The target is a DUF3316 domain-containing protein from Vibrio.

Target sequence: MKRLLNLKTLLTITAASLSSMAFAGGYQWTTDEKTIEGHVVSSKAAAYREGLNMIMYFENLDSRQLSRFLTSQTDEADRSSVSIEDATVFVDEYLKRNGDIVYQPIMNVSYSYRSLISPDRQ

Starting nanobody, numbered sequentially along the chain: QVQLQESGGGLVQPGGSLRLSCAASGSIDSDHDMGWYRQAPGKQREPVAISFDDGDTTYAEPVKGRFTISRDNAQNKVYLQMNSLKPEDTAVYYCWLLFPKNFYSSWGQGTQVTVSS

The predicted pose of the binder on its target:
Amino acid sequence: MKRLLNLKTLLTITAASLSSMAFAGGYQWTTDEKTIEGHVVSSKAAAYREGLNMIMYFENLDSRQLSRFLTSQTDEADRSSVSIEDATVFVDEYLKRNGDIVYQPIMNVSYSYRSLISPDRQ
Amino acid sequence: QVQLQESGGGLVQPGGSLRLSCAASGSIDSDHDMGWYRQAPGKQREPVAISFDDGDTTYAEPVKGRFTISRDNAQNKVYLQMNSLKPEDTAVYYCWLLFPKNFYSSWGQGTQVTVSS
Repeated sequence: MKRLLNLKTLLTITAASLSSMAFAGGYQWTTDEKTIEGHVVSSKAAAYREGLNMIMYFENLDSRQLSRFLTSQTDEADRSSVSIEDATVFVDEYLKRNGDIVYQPIMNVSYSYRSLISPDRQ
Repeated sequence: QVQLQESGGGLVQPGGSLRLSCAASGSIDSDHDMGWYRQAPGKQREPVAISFDDGDTTYAEPVKGRFTISRDNAQNKVYLQMNSLKPEDTAVYYCWLLFPKNFYSSWGQGTQVTVSS
């Protein structure tokens, strides 16, 4: 029961209140999001298929490769800690000026990484 | 805008080997990843091996140690050496290319690999 009330929920609440971990150095975990647009296609099924391929591509990147795509970060980031928390795709539908209806997969990637807390940039 | 053509599929006995080839043509003027996916009957298409533009590679767990991806960037070709083949490797194998800059991807027509005694 205690484990199901769960370390993640406690860590989330604790992370929101854990500014105190920054006062002497250490690591701070960050969760962030990035939106990635796929290319426009002519059917909704093709858009979701391309979206699945986008997810699979990111799932096959190691942490260092993920860091190059997902973080525009300082040297304090631990590149080996980058991981995907969630990736979802939705498909936008557009009516173009020439009357064509087209579709675009849009992937939202939620990811986490840790960075060294350095109050004075040392 | 990019066309992919696979070759090298066929029928092989369990424990045998095959080498797949894929030639890419068209507008290939930027960094790109190439690789192989497969689709068994009644299953979703799944990744097998990817060769990234920086020379790194990744493999699906069921093929690690048995399959090797390689590429010839001068000829825009990618290869899949498949050793110690098992009946569960039976699938249509698709060549795949991705431009990571804009996430544009292209697929080959597929080549059948059948592992059966």

All structures and binding effects here are predicted by computer; none is measured in a laboratory.

Problem: The starting nanobody is our template, the best design so far. Is binding impaired by D54E with S105R?

Solution: Yes, severely, the prediction says. In the template, D54 in CDR2 forms a salt bridge with the target's R68, and S105 in CDR3 hydrogen-bonds to the target's E50. Both replacements are longer and carry suitable charges, yet no reliable binding arrangement emerges. Either could be responsible.

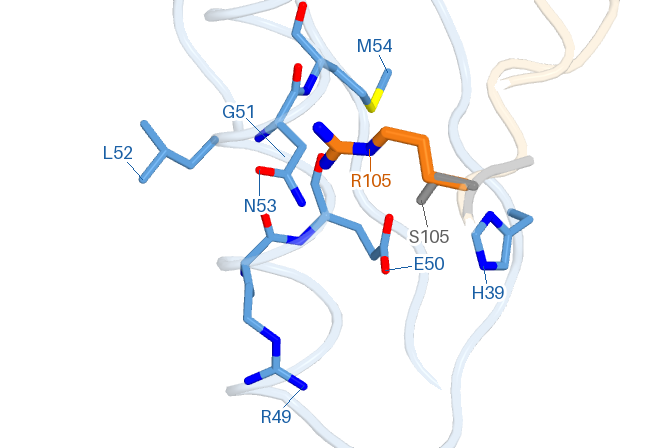
S105R near the target's H39, E50 and N53, with the old side chain gray, the new one orange and target residues blue. In every panel, a dashed line is a polar contact in that particular model; the text goes by what most predictions agree on, which may be fewer bonds.

Problem: What is the net effect on binding when the template takes I50T?

Solution: A predicted net loss, with the binding geometry now uncertain. I50 in CDR2 has no consistent target contact to lose, so contacts do not explain why a smaller, more polar residue fares worse.

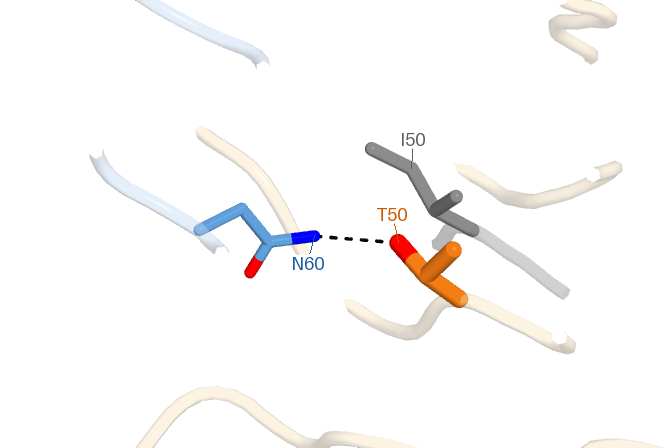
I50T beside the target's N60.

Problem: Do F52S and S105N leave the target bound more firmly?

Solution: No, far less firmly in the model, which finds no dependable placement. The binder's F52 lies against the target's Y57 and L61, nonpolar surface that serine can hardly cover. The bond from binder position 105 to the target's E50 may also suffer, so the blame stays shared.

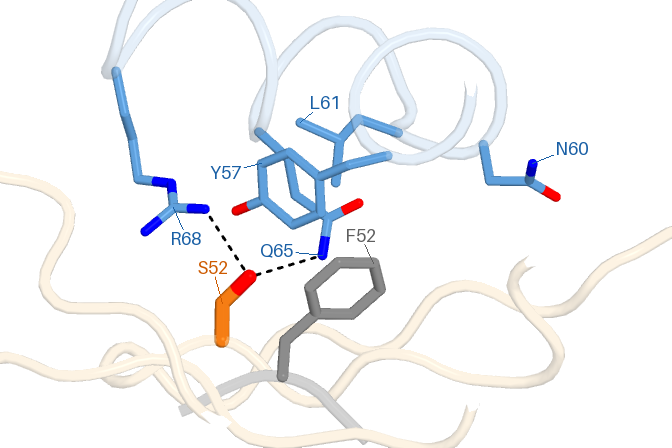
F52S near the target's Y57, L61 and Q65.

Problem: Does binding suffer under D54N and Y104R?

Solution: No, predicted binding is about preserved, and the template stays. The binder's neutral N54 gives up the salt bridge to the target's R68, while R104 rests against the target's H39 as tyrosine did. That bridge seems dispensable, unless the two substitutions offset each other.

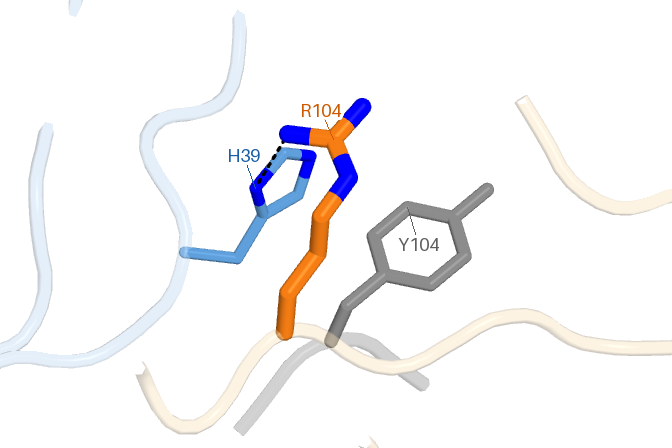
Y104R beside the target's H39.

Problem: What is the net effect of combining F52S with F103E?

Solution: A large computed loss, leaving no convincing complex. Besides removing the binder's F52 ring, this design puts a charge where F103 in CDR3 nestles among the target's I36, M54, Y57 and F58. That greasy patch probably suits glutamate poorly, although neither substitution is tested alone.

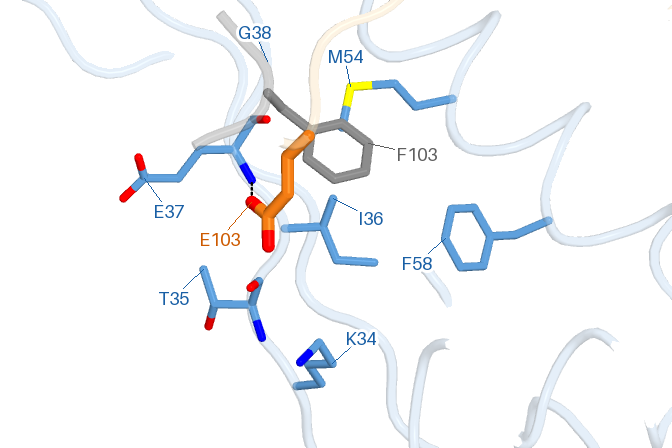
F103E near the target's I36, M54 and F58.

Problem: Is the target held more firmly after W96Y?

Solution: No, the model has it held less firmly and cannot settle on an orientation. The binder's W96, at the base of CDR3, leans on the target's Y57. Tyrosine is still aromatic, but its smaller ring may not fill the same space.

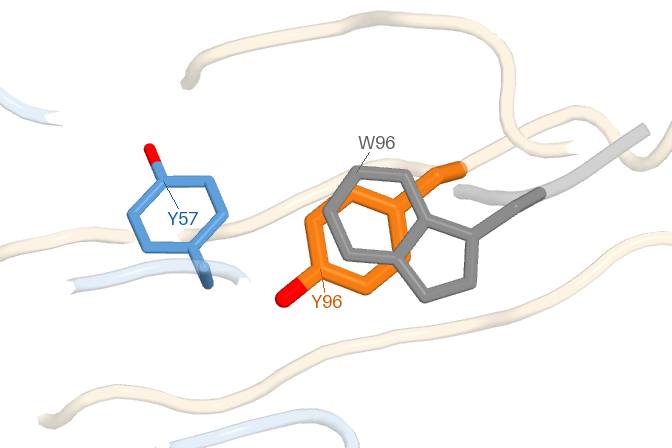
W96Y beside the target's Y57.

Problem: Is binding impaired by L98H?

Solution: Yes, a severe impairment is predicted, with no trustworthy placement. L98 in CDR3 also touches the target's Y57. A flat, polar histidine is presumably a poor stand-in for an aliphatic side chain against that ring.

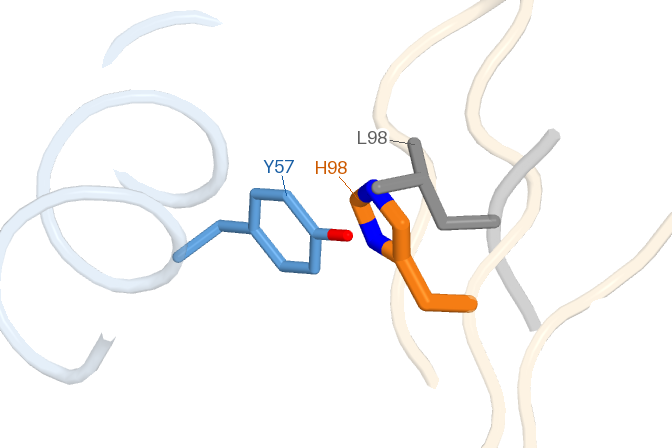
L98H beside the target's Y57.

Problem: What is the net effect when the template is altered to give the S105Y variant?

Solution: A large predicted gain, and this design becomes the template. Serine offers only a hydrogen bond to the target's E50. Tyrosine keeps a bond there, lies against the target's G38 and H39, and adds two hydrogen bonds with H39, one using its own backbone and one the target's. It appears to tie a target loop and helix together.

Elsewhere, the binder's D53 gains a salt bridge to the target's R68 and the binder's L98 reaches the target's F69, while the binder's Y104 leaves the target's H39.

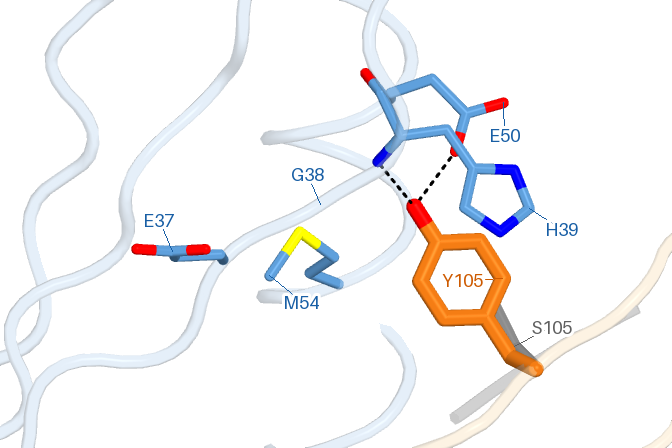
S105Y among the target's G38, H39, E50 and M54.

Problem: Do I50L and L98I give a firmer hold than this template has?

Solution: Yes, a firmer one is predicted, and both are carried forward. The binder's I50 by now touches the target's N60, and leucine adds the target's Y57. The binder's I98 keeps the target's Y57 and F69 and adds M54.

The binder's W96 and Y105 also reach the target's M54, while the binder's F103 trades the target's M54 and Y57 for K34. A closer nonpolar fit is plausible, but we cannot credit either substitution alone.

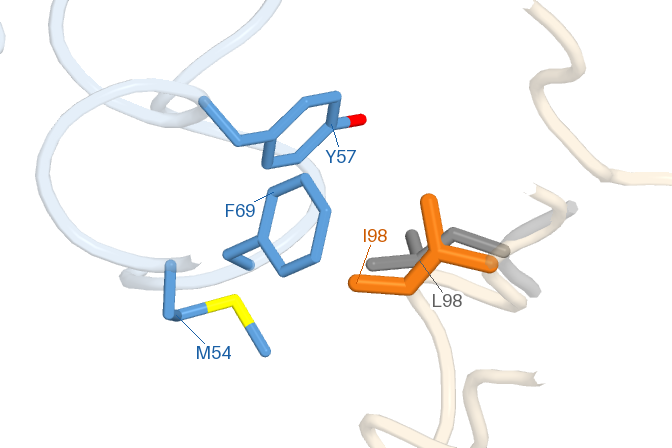
L98I among the target's M54, Y57 and F69.

Problem: Does binding suffer under F52H and Y105S?

Solution: Yes, heavily in the model. The binder's H52 keeps the target's Q65 but loses L61. The binder's S105 bonds to the target's E50 and N53 but lets go of G38, H39 and M54. The nanobody shifts, breaking the salt bridge from its D33 to the target's R68, though its D54 forms one instead. Both substitutions may contribute.

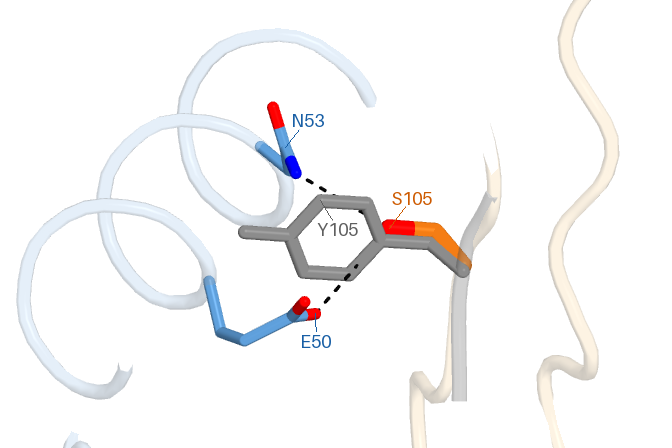
Y105S near the target's E50 and N53.

Problem: What is the net effect of Y105F?

Solution: A net loss in predicted binding. Only a hydroxyl is removed, yet the hydrogen bonds to the target's H39 and E50 vanish, and the ring lies against the target's N53, M54 and Y57. The nanobody moves, and its D33 again parts from the target's R68. The hydroxyl seems to fix where the ring sits.

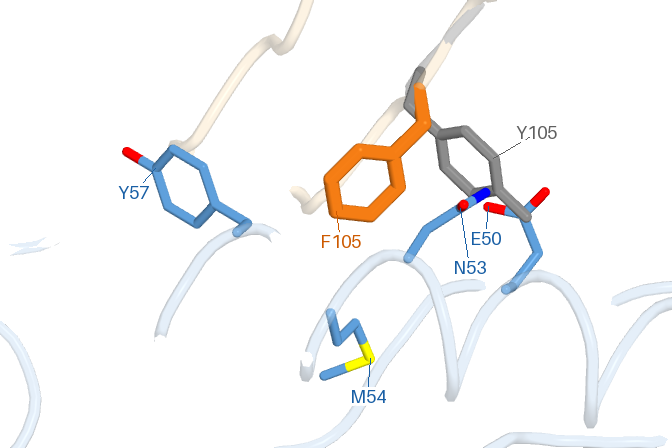
Y105F near the target's E50, N53, M54 and Y57.

Problem: Is the target bound more firmly with I98F and Y105S?

Solution: No, much less firmly by prediction, and no clear binding mode remains. Serine cannot span the target's H39 and E50 as tyrosine does, and phenylalanine may crowd the space that the binder's I98 fills among the target's M54, Y57 and F69. Their separate costs are unknown.

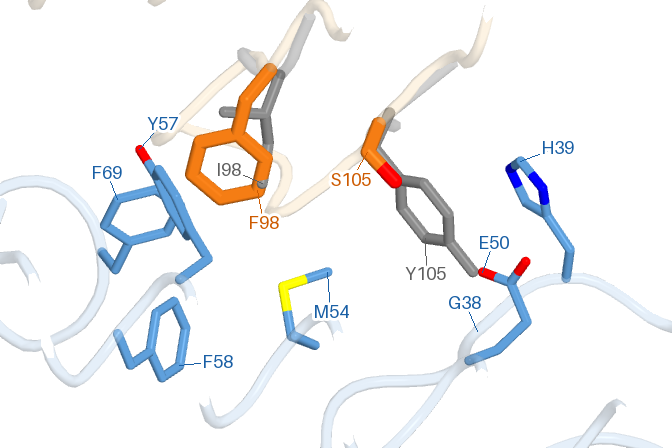
Y105S and I98F near the target's H39, E50, M54, Y57 and F69.

Problem: Is binding impaired by N102D?

Solution: Not at all; predicted binding is enhanced, and this design becomes the template. Neither residue at this CDR3 position makes lasting contact with the target. The binder's framework Q44 gains a hydrogen bond to the target's N53, but the contacts do not reveal how the new charge brings that about.

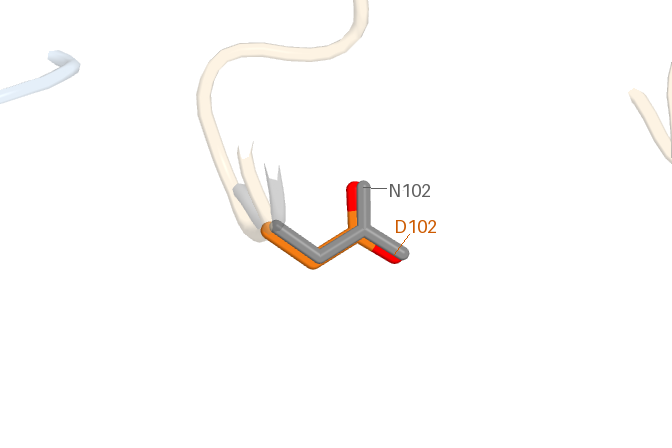
N102D, with no target residue close enough to be drawn.

Problem: What is the net effect of Y104E?

Solution: Essentially none is predicted, so the template stays. The binder's Y104 no longer touches the target consistently, and neither does glutamate, which probably explains why such different chemistry is tolerated.

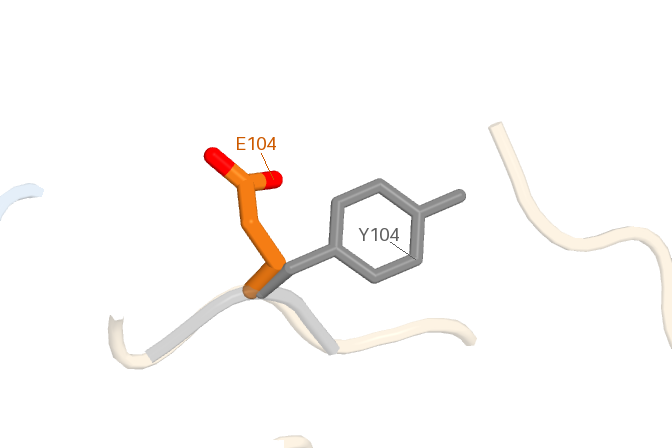
Y104E, with no target residue near enough to be shown.

Problem: Does Y105T leave the target more firmly bound?

Solution: No, the computed hold is far weaker. Threonine touches the target's N53 and bonds to E50 through its own backbone, but loses the target's G38, H39 and M54. The nanobody slides, and its D33 loses the target's R68. A hydroxyl apparently needs the ring's reach and surface to serve here.

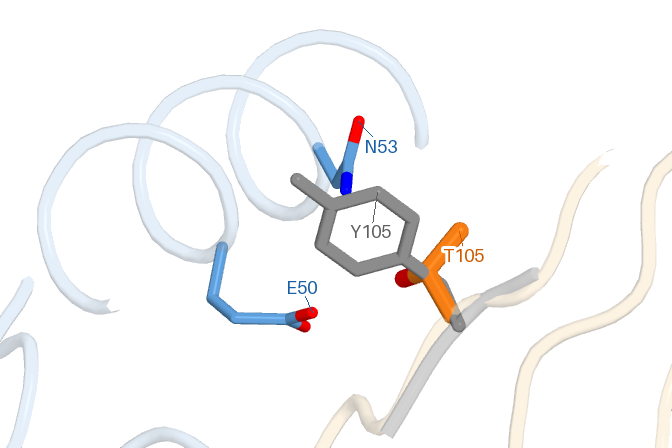
Y105T near the target's E50 and N53.

Problem: Does binding suffer under L50S and S106V?

Solution: Yes, badly in the prediction, with no credible docking. The binder's L50 covers the target's Y57 and N60, while the binder's S106 only grazes the target's H39. Losing leucine's surface is a plausible cause, but valine could contribute too.

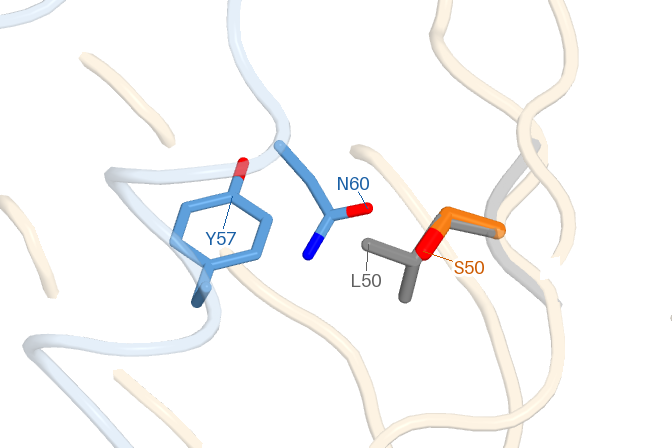
L50S near the target's Y57 and N60.

Problem: What is the net effect of P100I?

Solution: A modelled net loss. Isoleucine meets the target's R68 and F69 just as proline does, but hydrogen bonds disappear elsewhere: from the binder's Q44 to the target's N53, and from the binder's D54 and D56 to the target's Q65. Proline's rigidity may hold CDR3 in a shape that seats the whole nanobody.

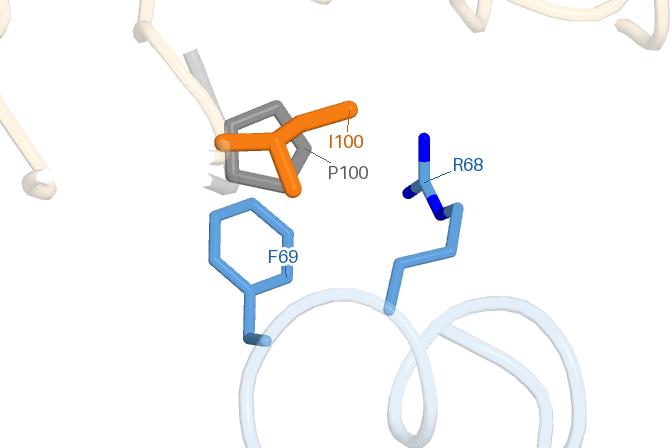
P100I beside the target's R68 and F69.

Problem: Do L50T and Y104E hold the target more firmly than the template does?

Solution: No, far less firmly is the prediction, and the placement becomes unreliable. Y104E alone is neutral on this template, which points to L50T. Threonine probably offers too little nonpolar surface for the target's Y57 and N60, in keeping with the earlier I50T result.

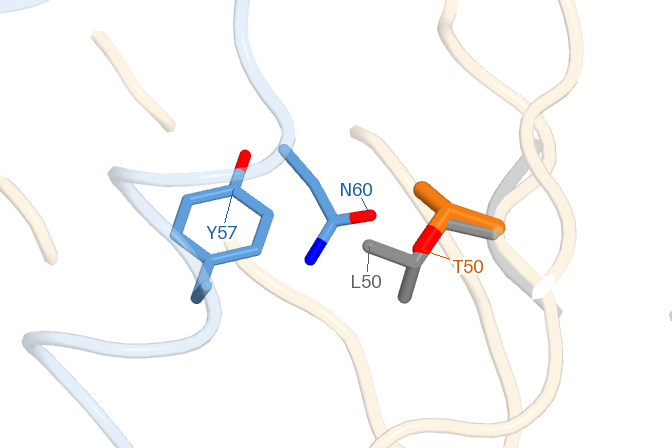
L50T near the target's Y57 and N60.

Problem: Is binding impaired by D33R?

Solution: Yes, greatly in the model, which yields no well-defined complex. D33 in CDR1 hydrogen-bonds to the target's Y57 and pairs with the target's R68. Arginine brings bulk and a positive charge, likely turning that attraction into repulsion.

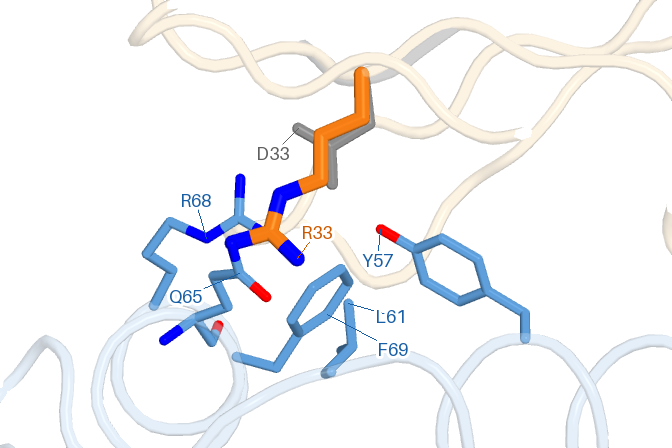
D33R near the target's Y57, Q65 and R68.

The best design overall carries I50L, L98I, N102D and S105Y. It is predicted to bind far better than the starting nanobody, with a confidently modelled interface.

Final sequence: QVQLQESGGGLVQPGGSLRLSCAASGSIDSDHDMGWYRQAPGKQREPVALSFDDGDTTYAEPVKGRFTISRDNAQNKVYLQMNSLKPEDTAVYYCWLIFPKDFYYSWGQGTQVTVSS

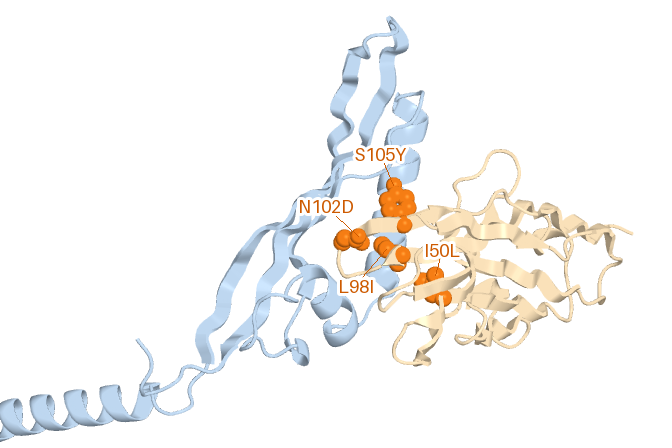
The final complex, with the target pale blue, the binder pale orange and side chains that differ from the start as orange spheres.

What, then, does this target want? The predictions favor tyrosine at binder position 105, with both ring and hydroxyl, to link the target's H39 and E50. Around the target's Y57, they favor nonpolar side chains of the right shape: the binder's L50, W96 and I98. The binder's F52 covers the target's L61, and the binder's F103 covers the target's I36, F58 and F69, though these two rings are only tested alongside other substitutions.

Near the target's R68, the predictions favor an acidic side chain at binder position 33 and proline at 100. The binder's framework Y37, Q44 and W107 supply further contacts around the target's N53. Aspartate is preferred to asparagine at binder position 102 for unclear reasons, and 104 is tolerant. The choices to avoid in the binder are small polar residues at 50 or 105, phenylalanine at 105, tyrosine at 96, histidine at 98, isoleucine at 100 and arginine at 33.